The binder covers a stretch of β-sheet on its target, a nuclear transport factor 2 family protein from Francisella. Nonpolar side chains form the middle of this surface, with charged residues and loops around the rim. Every structure and outcome described here is computed, and none has been measured.

Target sequence: MLYFKYKYKYKYKNLFKMNVIEKYIQLFTQLKMDESLFLPDGQELCPADGSRTLVEYARGLPKESYQYIQRIKLKELICKNANVDGQIELHGIARFKLYWKVNKGQAKMTMVQVLHSKNGIIYYLNSFWDFEYFTKLCEIHPELKKIFQK

Starting binder: MSKEFDEAYEEVMEFFDKHKFDKNNGKVLRQLLKLIGKLVKLSKGVDFEDDDDDDDPELREIFKKVFKRN

The predicted pose of the binder on its target:
């Protein structure tokens, strides 16, 4: 199957029929994570921290990040088989809306992730979001600045 | 899967790779979302449906206060 699109059926899909990217997304939107989905020394890219390993990303989400997040909604998922050096991989593009925990009002932003997987394991994840916009959210909601303080 | 979809998908991937270190610019994110919208339309035959949820009045007011509008 070369192409997967599961916009309205995603949350009702049986887990043992799901590909690894869909498994990741289900956990991520439930504010959970399973590091076994990732190649441990795989690459994660994000605007704030640059590059780190996927196991560092997976462990950091429940330990350090989810406490500041109210909700993560999947808005779009596009999966495609890709031929990489004669090997078939599963690649995906996911668009999310992140809702931050704030004292007053509401703070939300768009995030896009590109995920590459091979043999049922995610080996690359790249997060794209507007860091300048997020910085201005932190000016309005100072409690969010703690996300950058480790 | 259409040839047009494959070409649009590669355009999105090339854009992502080109700008993987330029992520802190709202113009880059907006361009990426336009490219993804094209890809969704090719796959579904409809416009980008999820933009309706992005129309939050409170967030829009934050944008007006924080980002000057041209």
């Amino acid at each position: 199957m070369l192409y997967f699109k599961y916009k309205y059926k995603y949350k009702y899909k049986n887990l043992f029929k799901m590909n690894v990217i869909e498994k990741y997304i289900q956990l991520f939107t439930q504010l959970k994570m399973d590091e076994s989905l990732f190649l441990p020394d795989g690459q994660e890219l994000c605007p704030a921290d640059g590059s780190r390993t996927l196991v560092e990303y997976a462990r950091g989400l429940p330990k350090e990040s989810y406490q500041y997040i109210q909700r993560i909604k999947l808005k779009e998922l596009i999966c495609k088989n890709a031929n990489v050096d004669g090997q078939i991989e599963l690649h995906g593009i996911a668009r999310f809306k992140l809702y931050w925990k704030v004292n007053k009002g509401q703070a939300k932003m768009t995030m896009v992730q590109v995920l590459h997987s091979k043999n049922g394991i995610i080996y690359y994840l790249n997060s794209f979001w507007d860091f300048e916009y997020f910085t201005k959210l932190c000016e309005i909601h100072p409690e969010l600045k703690k996300i950058f303080q480790k | 899967m259409s040839k047009e979809f494959d070409e649009a998908y590669e355009e999105v991937m090339e854009f992502f790779d080109k700008h993987k270190f330029d992520k802190n610019n709202g113009k880059v994110l907006r361009q990426l979302l336009k490219l993804i919208g094209k890809l969704v339309k090719l796959s579904k035959g409809v416009d980008f449906e999820d933009d309706d949820d992005d129309d939050d009045p409170e967030l829009r007011e934050i944008f007006k206060k924080v980002f000057k509008r041209n």

The starting binder has 70 residues and three helices. Helices 1 and 2 lie across the target's I78, I93, V112, V114 and F128, and the loop between them approaches the target's N126 and D130. A long acidic loop leads on to helix 3. Each step alters the current lead, the best design so far, and is compared with it.

## Step 1: M1I + Y9D

This pair is predicted to diminish binding. In helix 1, Y9 lies against the target's I78, K80 and I93. Aspartate forms a salt bridge with K80 but gives up the isoleucines, and binder D6 loses its own bridge to that lysine. I1 also drops the contact with target L2. The new ion pair probably cannot replace the lost ring.

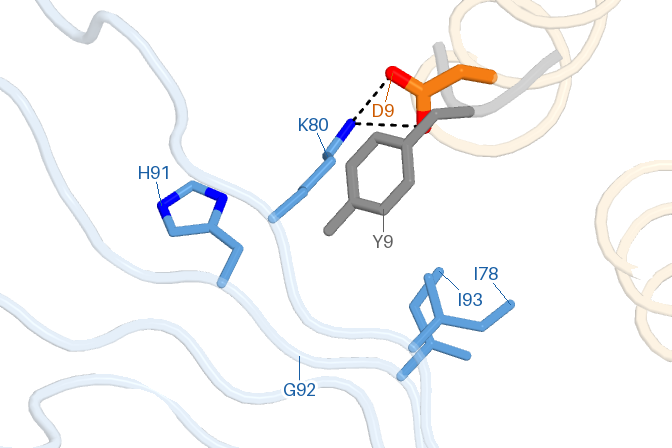
Y9D near target I78, K80 and I93, with the old side chain gray, the new one orange and target residues blue. The close-ups each come from a single predicted structure, whose polar contacts are dashed; the text counts only contacts that most of the models share.

## Step 2: D50V + F67L

The changes are predicted to be neutral, so the lead stays. D50, in the acidic loop, only grazes target K75, while F67 in helix 3 rests on target Y133. Neither replacement keeps a lasting contact, which suggests that these interactions contribute little.

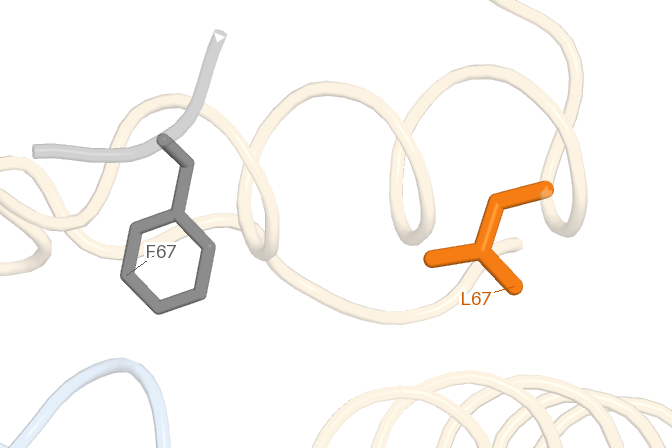
F67L, with the old binder overlaid on the new pose and no target residue near enough to draw.

## Step 3: L33Y + D56T

By the model, this variant is less likely to bind. In helix 2, L33 touches target R95 and T110. Tyrosine trades R95 for target V112 and hydrogen-bonds to the T110 backbone, while loop residue T56 lets go of target Q106. The binder moves, breaking the backbone hydrogen bond from its G26 to target D130. Accommodating the larger ring may cost more than it returns.

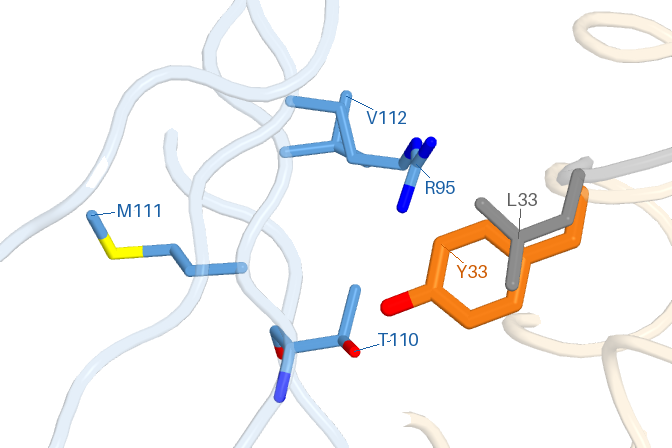
L33Y beside target R95, T110 and V112.

## Step 4: L29M + I36V + V40L

The result is a predicted loss. All three positions lie in helix 2: L29 skims the target near T110, I36 meets target I93 and V112, and V40 meets target E76. The variant cannot be placed reliably. Shortening I36 could leave a gap over the sheet, but the changes cannot be separated.

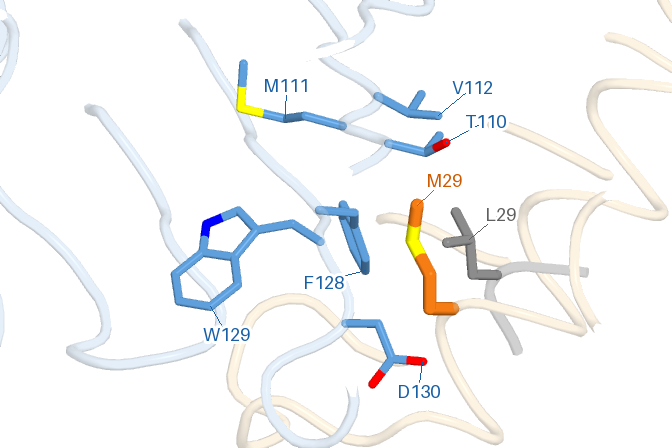
L29M near target T110, V112, F128 and D130.

## Step 5: L39D + D53G

Predicted binding falls sharply, and no dependable arrangement of the complex emerges. L39 in helix 2 covers target I78, whereas loop residue D53 has no regular partner. The likelier cause is aspartate at 39, since a charge is costly to desolvate against a hydrocarbon surface.

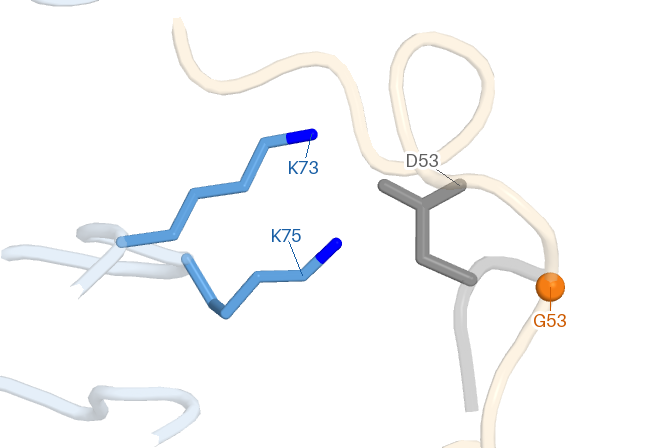
D53G near target K73 and K75.

## Step 6: M13F + E49R + F63M

Together these are predicted to be deleterious. In helix 1, M13 lies on target I93 and V114. Phenylalanine keeps V114 but leaves I93 for target H91 and H116, and binder F16 slips off target V112. A rigid ring may fit here less well than flexible methionine. Position 49 stays clear of the target, and M63 in helix 3 loses target Y133.

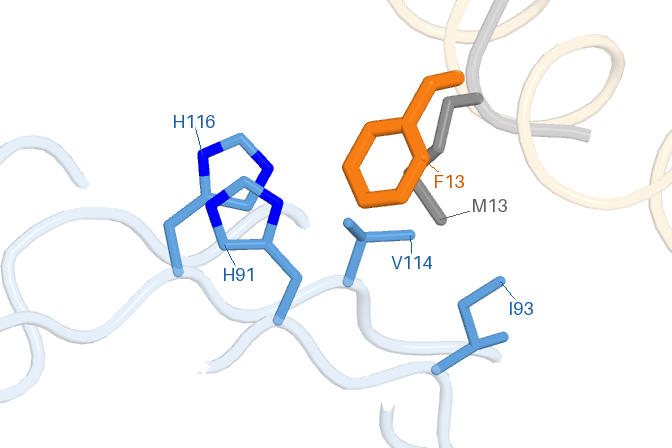
M13F among target H91, I93, V114 and H116.

## Step 7: F16Y + I36H

The model makes this design less likely to bind and leaves its placement uncertain. F16 in helix 1 sits on target V112, V114 and F128, and I36 shares V112. Both changes bring polar groups to this nonpolar center, where they may lack hydrogen-bond partners.

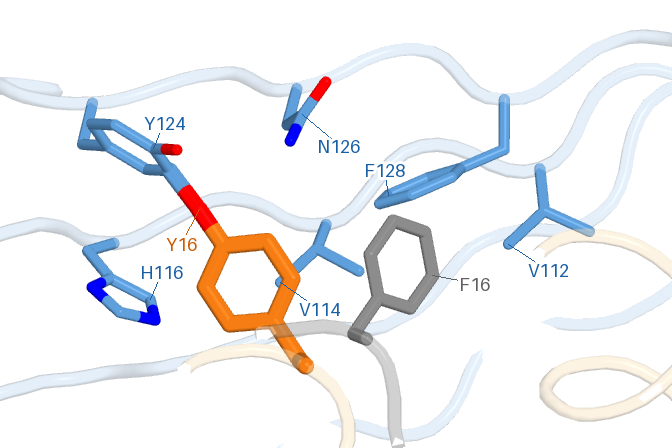
F16Y near target V112, V114 and F128.

## Step 8: L29P + F63M

A large predicted loss follows, with no reliable docking. L29 makes only glancing contacts, but proline lacks an amide hydrogen and could distort the start of helix 2. That seems a likelier cause than replacing the F63 ring, which rests on target Y133.

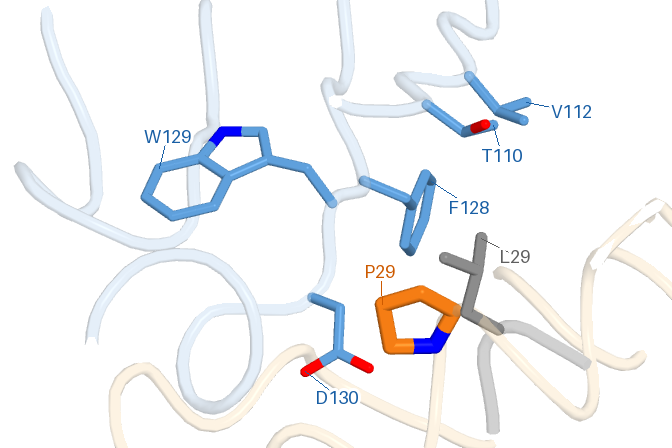
L29P near target T110, V112, F128 and D130.

## Step 9: Y9S + K44Q

This combination is predicted to diminish binding greatly, and the binder finds no well-defined position. Serine is too small to span target I78 and I93 as Y9 does. Glutamine at loop position 44 removes the charge that pairs with target E76, though also a like-charge approach to target K7. As in step 1, losing the ring at 9 accompanies a poorer prediction.

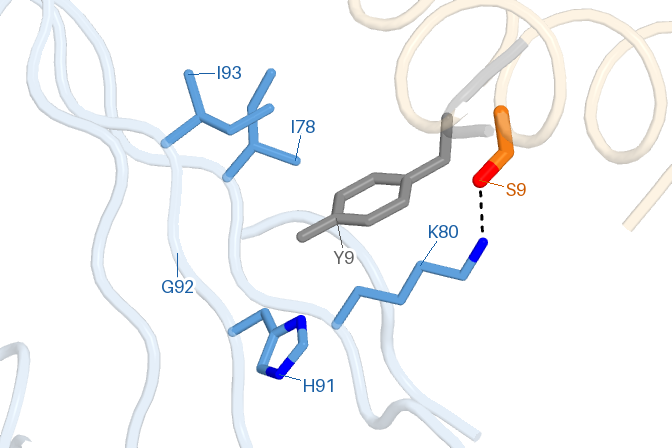
Y9S near target I78, K80 and I93.

## Step 10: Y9W + D54E

The pair is predicted to boost binding, and both changes enter the current lead. Tryptophan retains tyrosine's contacts with target I78, K80 and I93 and extends to target C79 and H91. As the binder resettles, its K20 reaches target L45. Loop position 54 has no consistent contact before or after, so the broader ring is the probable source of the gain.

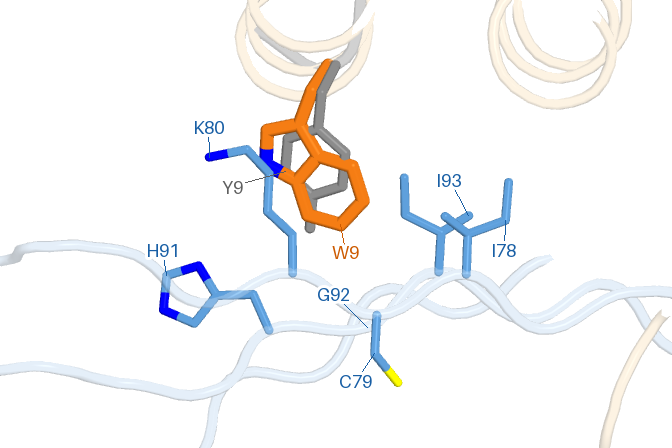
Y9W among target I78, C79, K80, H91 and I93.

## Step 11: I62S + K65G

Predicted binding is essentially unchanged, and neither change is kept. In the current lead these helix 3 positions have no persistent contact with the target, and their replacements make none. Binder M1 and F5 move off target Y3 at no evident cost.

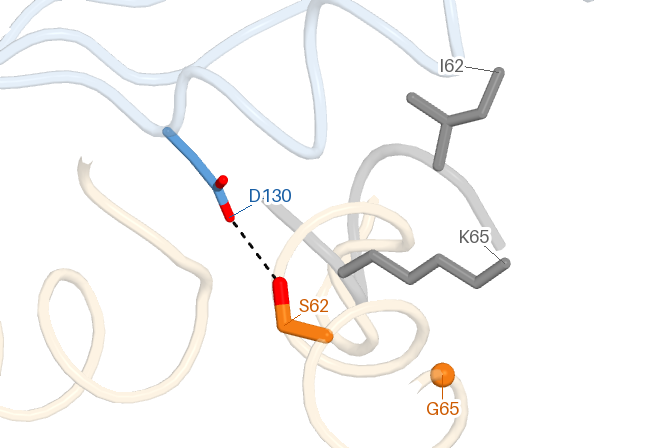
I62S + K65G near target D130, with the old binder overlaid on the new pose.

## Step 12: L32Q + F63M

The variant is about as likely to bind as the lead, by the model, and is set aside. L32 in helix 2 touches target V112 and F128, while glutamine keeps only F128. M63 loses F63's contact, which is now with target N14. The binder shifts and loses other contacts, but its L29 gains target V112 and W129, which may compensate.

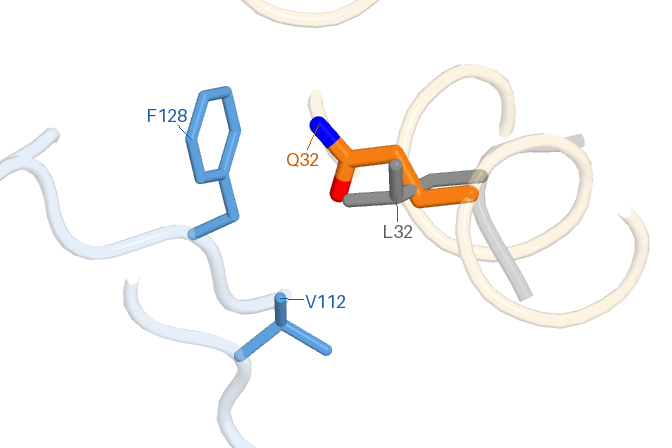
L32Q beside target V112 and F128.

## Step 13: M13F + L42A

These changes are predicted to be strongly deleterious. F13 loses methionine's contacts with target I93 and V114 and merely brushes target H116, and the salt bridge from binder D6 to target K80 breaks. In helix 2, A42 gives up a faint contact with target Y3. As in step 6, F13 misses I93, pointing to a poor fit, although L42A might also loosen the binder's fold.

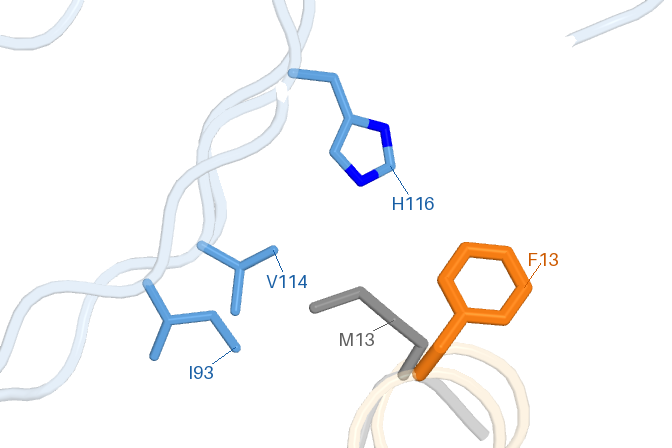
M13F near target I93, V114 and H116.

## Step 14: N24V + E49V

The outcome is a predicted gain, and the lead takes on both changes. In the loop between helices 1 and 2, N24 touches target P47. Valine keeps that contact, adds target F128 and W129, and forms a backbone-to-backbone hydrogen bond with target F131. A nonpolar side chain plausibly seats the loop better against these rings. Position 49 only exchanges light contacts, target Y6 and K7 for R95.

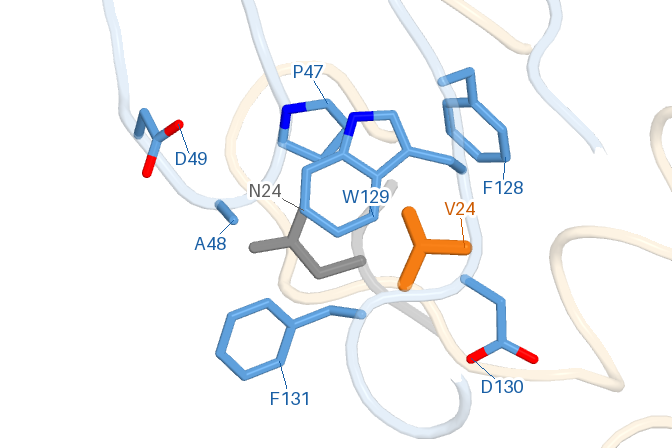
N24V beside target P47, F128, W129 and F131.

## Step 15: N25Q + V66T

This design is less likely to bind, by the model. Loop residue N25 lies against target E132, whereas the longer glutamine turns to target P47 and F128. It may intrude where binder V24 sits, but the contacts do not clearly explain the loss. Position 66 in helix 3 remains unengaged.

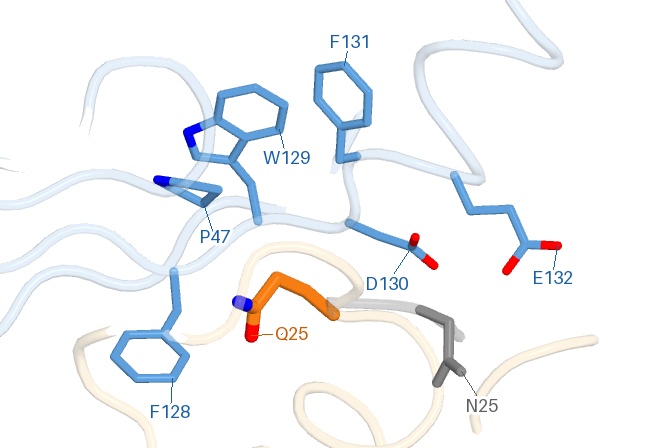
N25Q near target P47, F128 and E132.

## Step 16: L32I + V40L + D47A

The set is predicted to be beneficial and becomes the current lead. I32 preserves leucine's contacts with target V112 and F128. L40 keeps target E76 and, being longer than valine, also reaches target I78. Loop position 47 stays away from the target. In the adjusted complex, binder F16 gains target I93 and K20 makes a backbone hydrogen bond with target N126, while F15 and H19 leave target F128. Better filling of the surface may explain the gain, but no single change can be credited, and V40L was also part of the predicted loss in step 4.

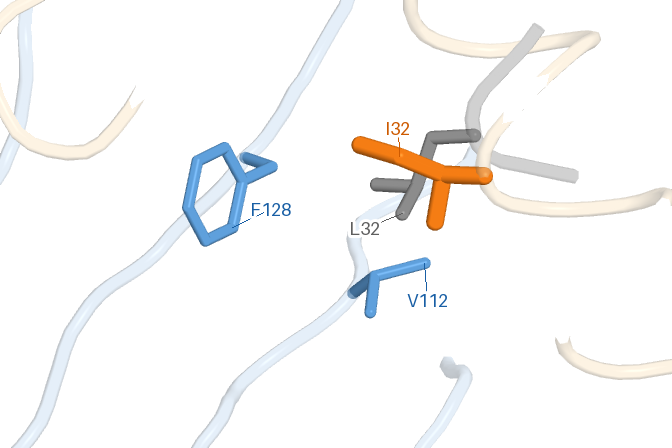
L32I beside target V112 and F128.

## Step 17: F16Y + N25H

The model predicts a steep drop in binding, so the lead is retained. Y16 keeps target V112, V114 and F128 but loses I93, and H25 only grazes target D130 and E132. The hydrogen bond between binder K20 and target N126 disappears. Both changes echo earlier predicted losses, at 16 in step 7 and at 25 in step 15, so either could contribute.

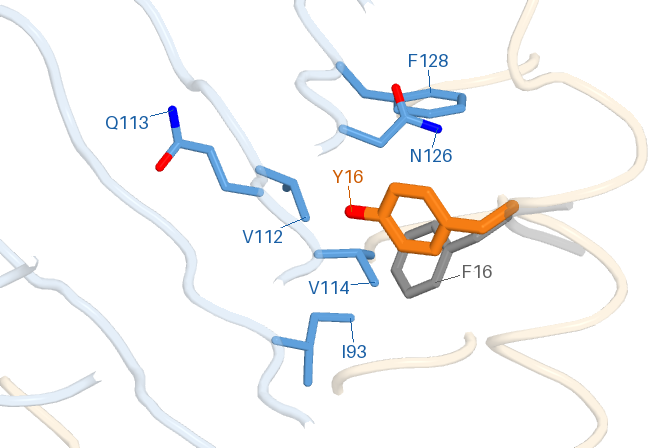
F16Y among target I93, V112, V114 and F128.

## What the target asks of a binder

The best design is that of step 16, carrying Y9W + N24V + L32I + V40L + D47A + E49V + D54E. It is far more likely to bind than the starting design, by the model, and its interface is predicted with confidence.

Final binder: MSKEFDEAWEEVMEFFDKHKFDKVNGKVLRQILKLIGKLLKLSKGVAFVDDDDEDDPELREIFKKVFKRN

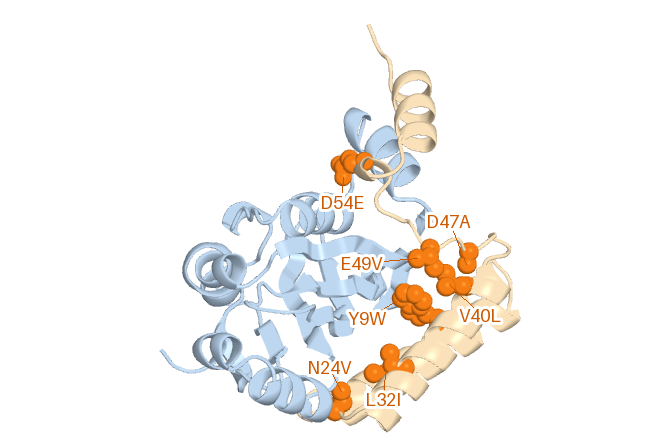
The final complex, with the target pale blue, the binder pale orange and side chains that differ from the start as orange spheres.

The predictions favor nonpolar coverage of the target's I78, I93, V112, V114 and F128. Helix 1 supplies a broad aromatic at 9, preferably tryptophan, with methionine at 13 and phenylalanine at 16. Helix 2 supplies the aliphatic I32, I36, L39 and L40, although 32 tolerates glutamine in one variant.

At the rim, the favored design pairs binder D6 with target K80 and makes backbone hydrogen bonds from K20, V24 and G26 to target N126, F131 and D130, respectively. Valine at 24 and asparagine at 25 appear to suit this loop. Helix 3 and the acidic loop seem to matter less.

The predictions argue against small or acidic residues at 9, phenylalanine at 13, tyrosine at 16 or 33, proline at 29, larger side chains at 25, and polar or charged groups at 36 and 39. Because each was tested alongside other changes, these preferences remain inferences, best supported where a pattern recurs.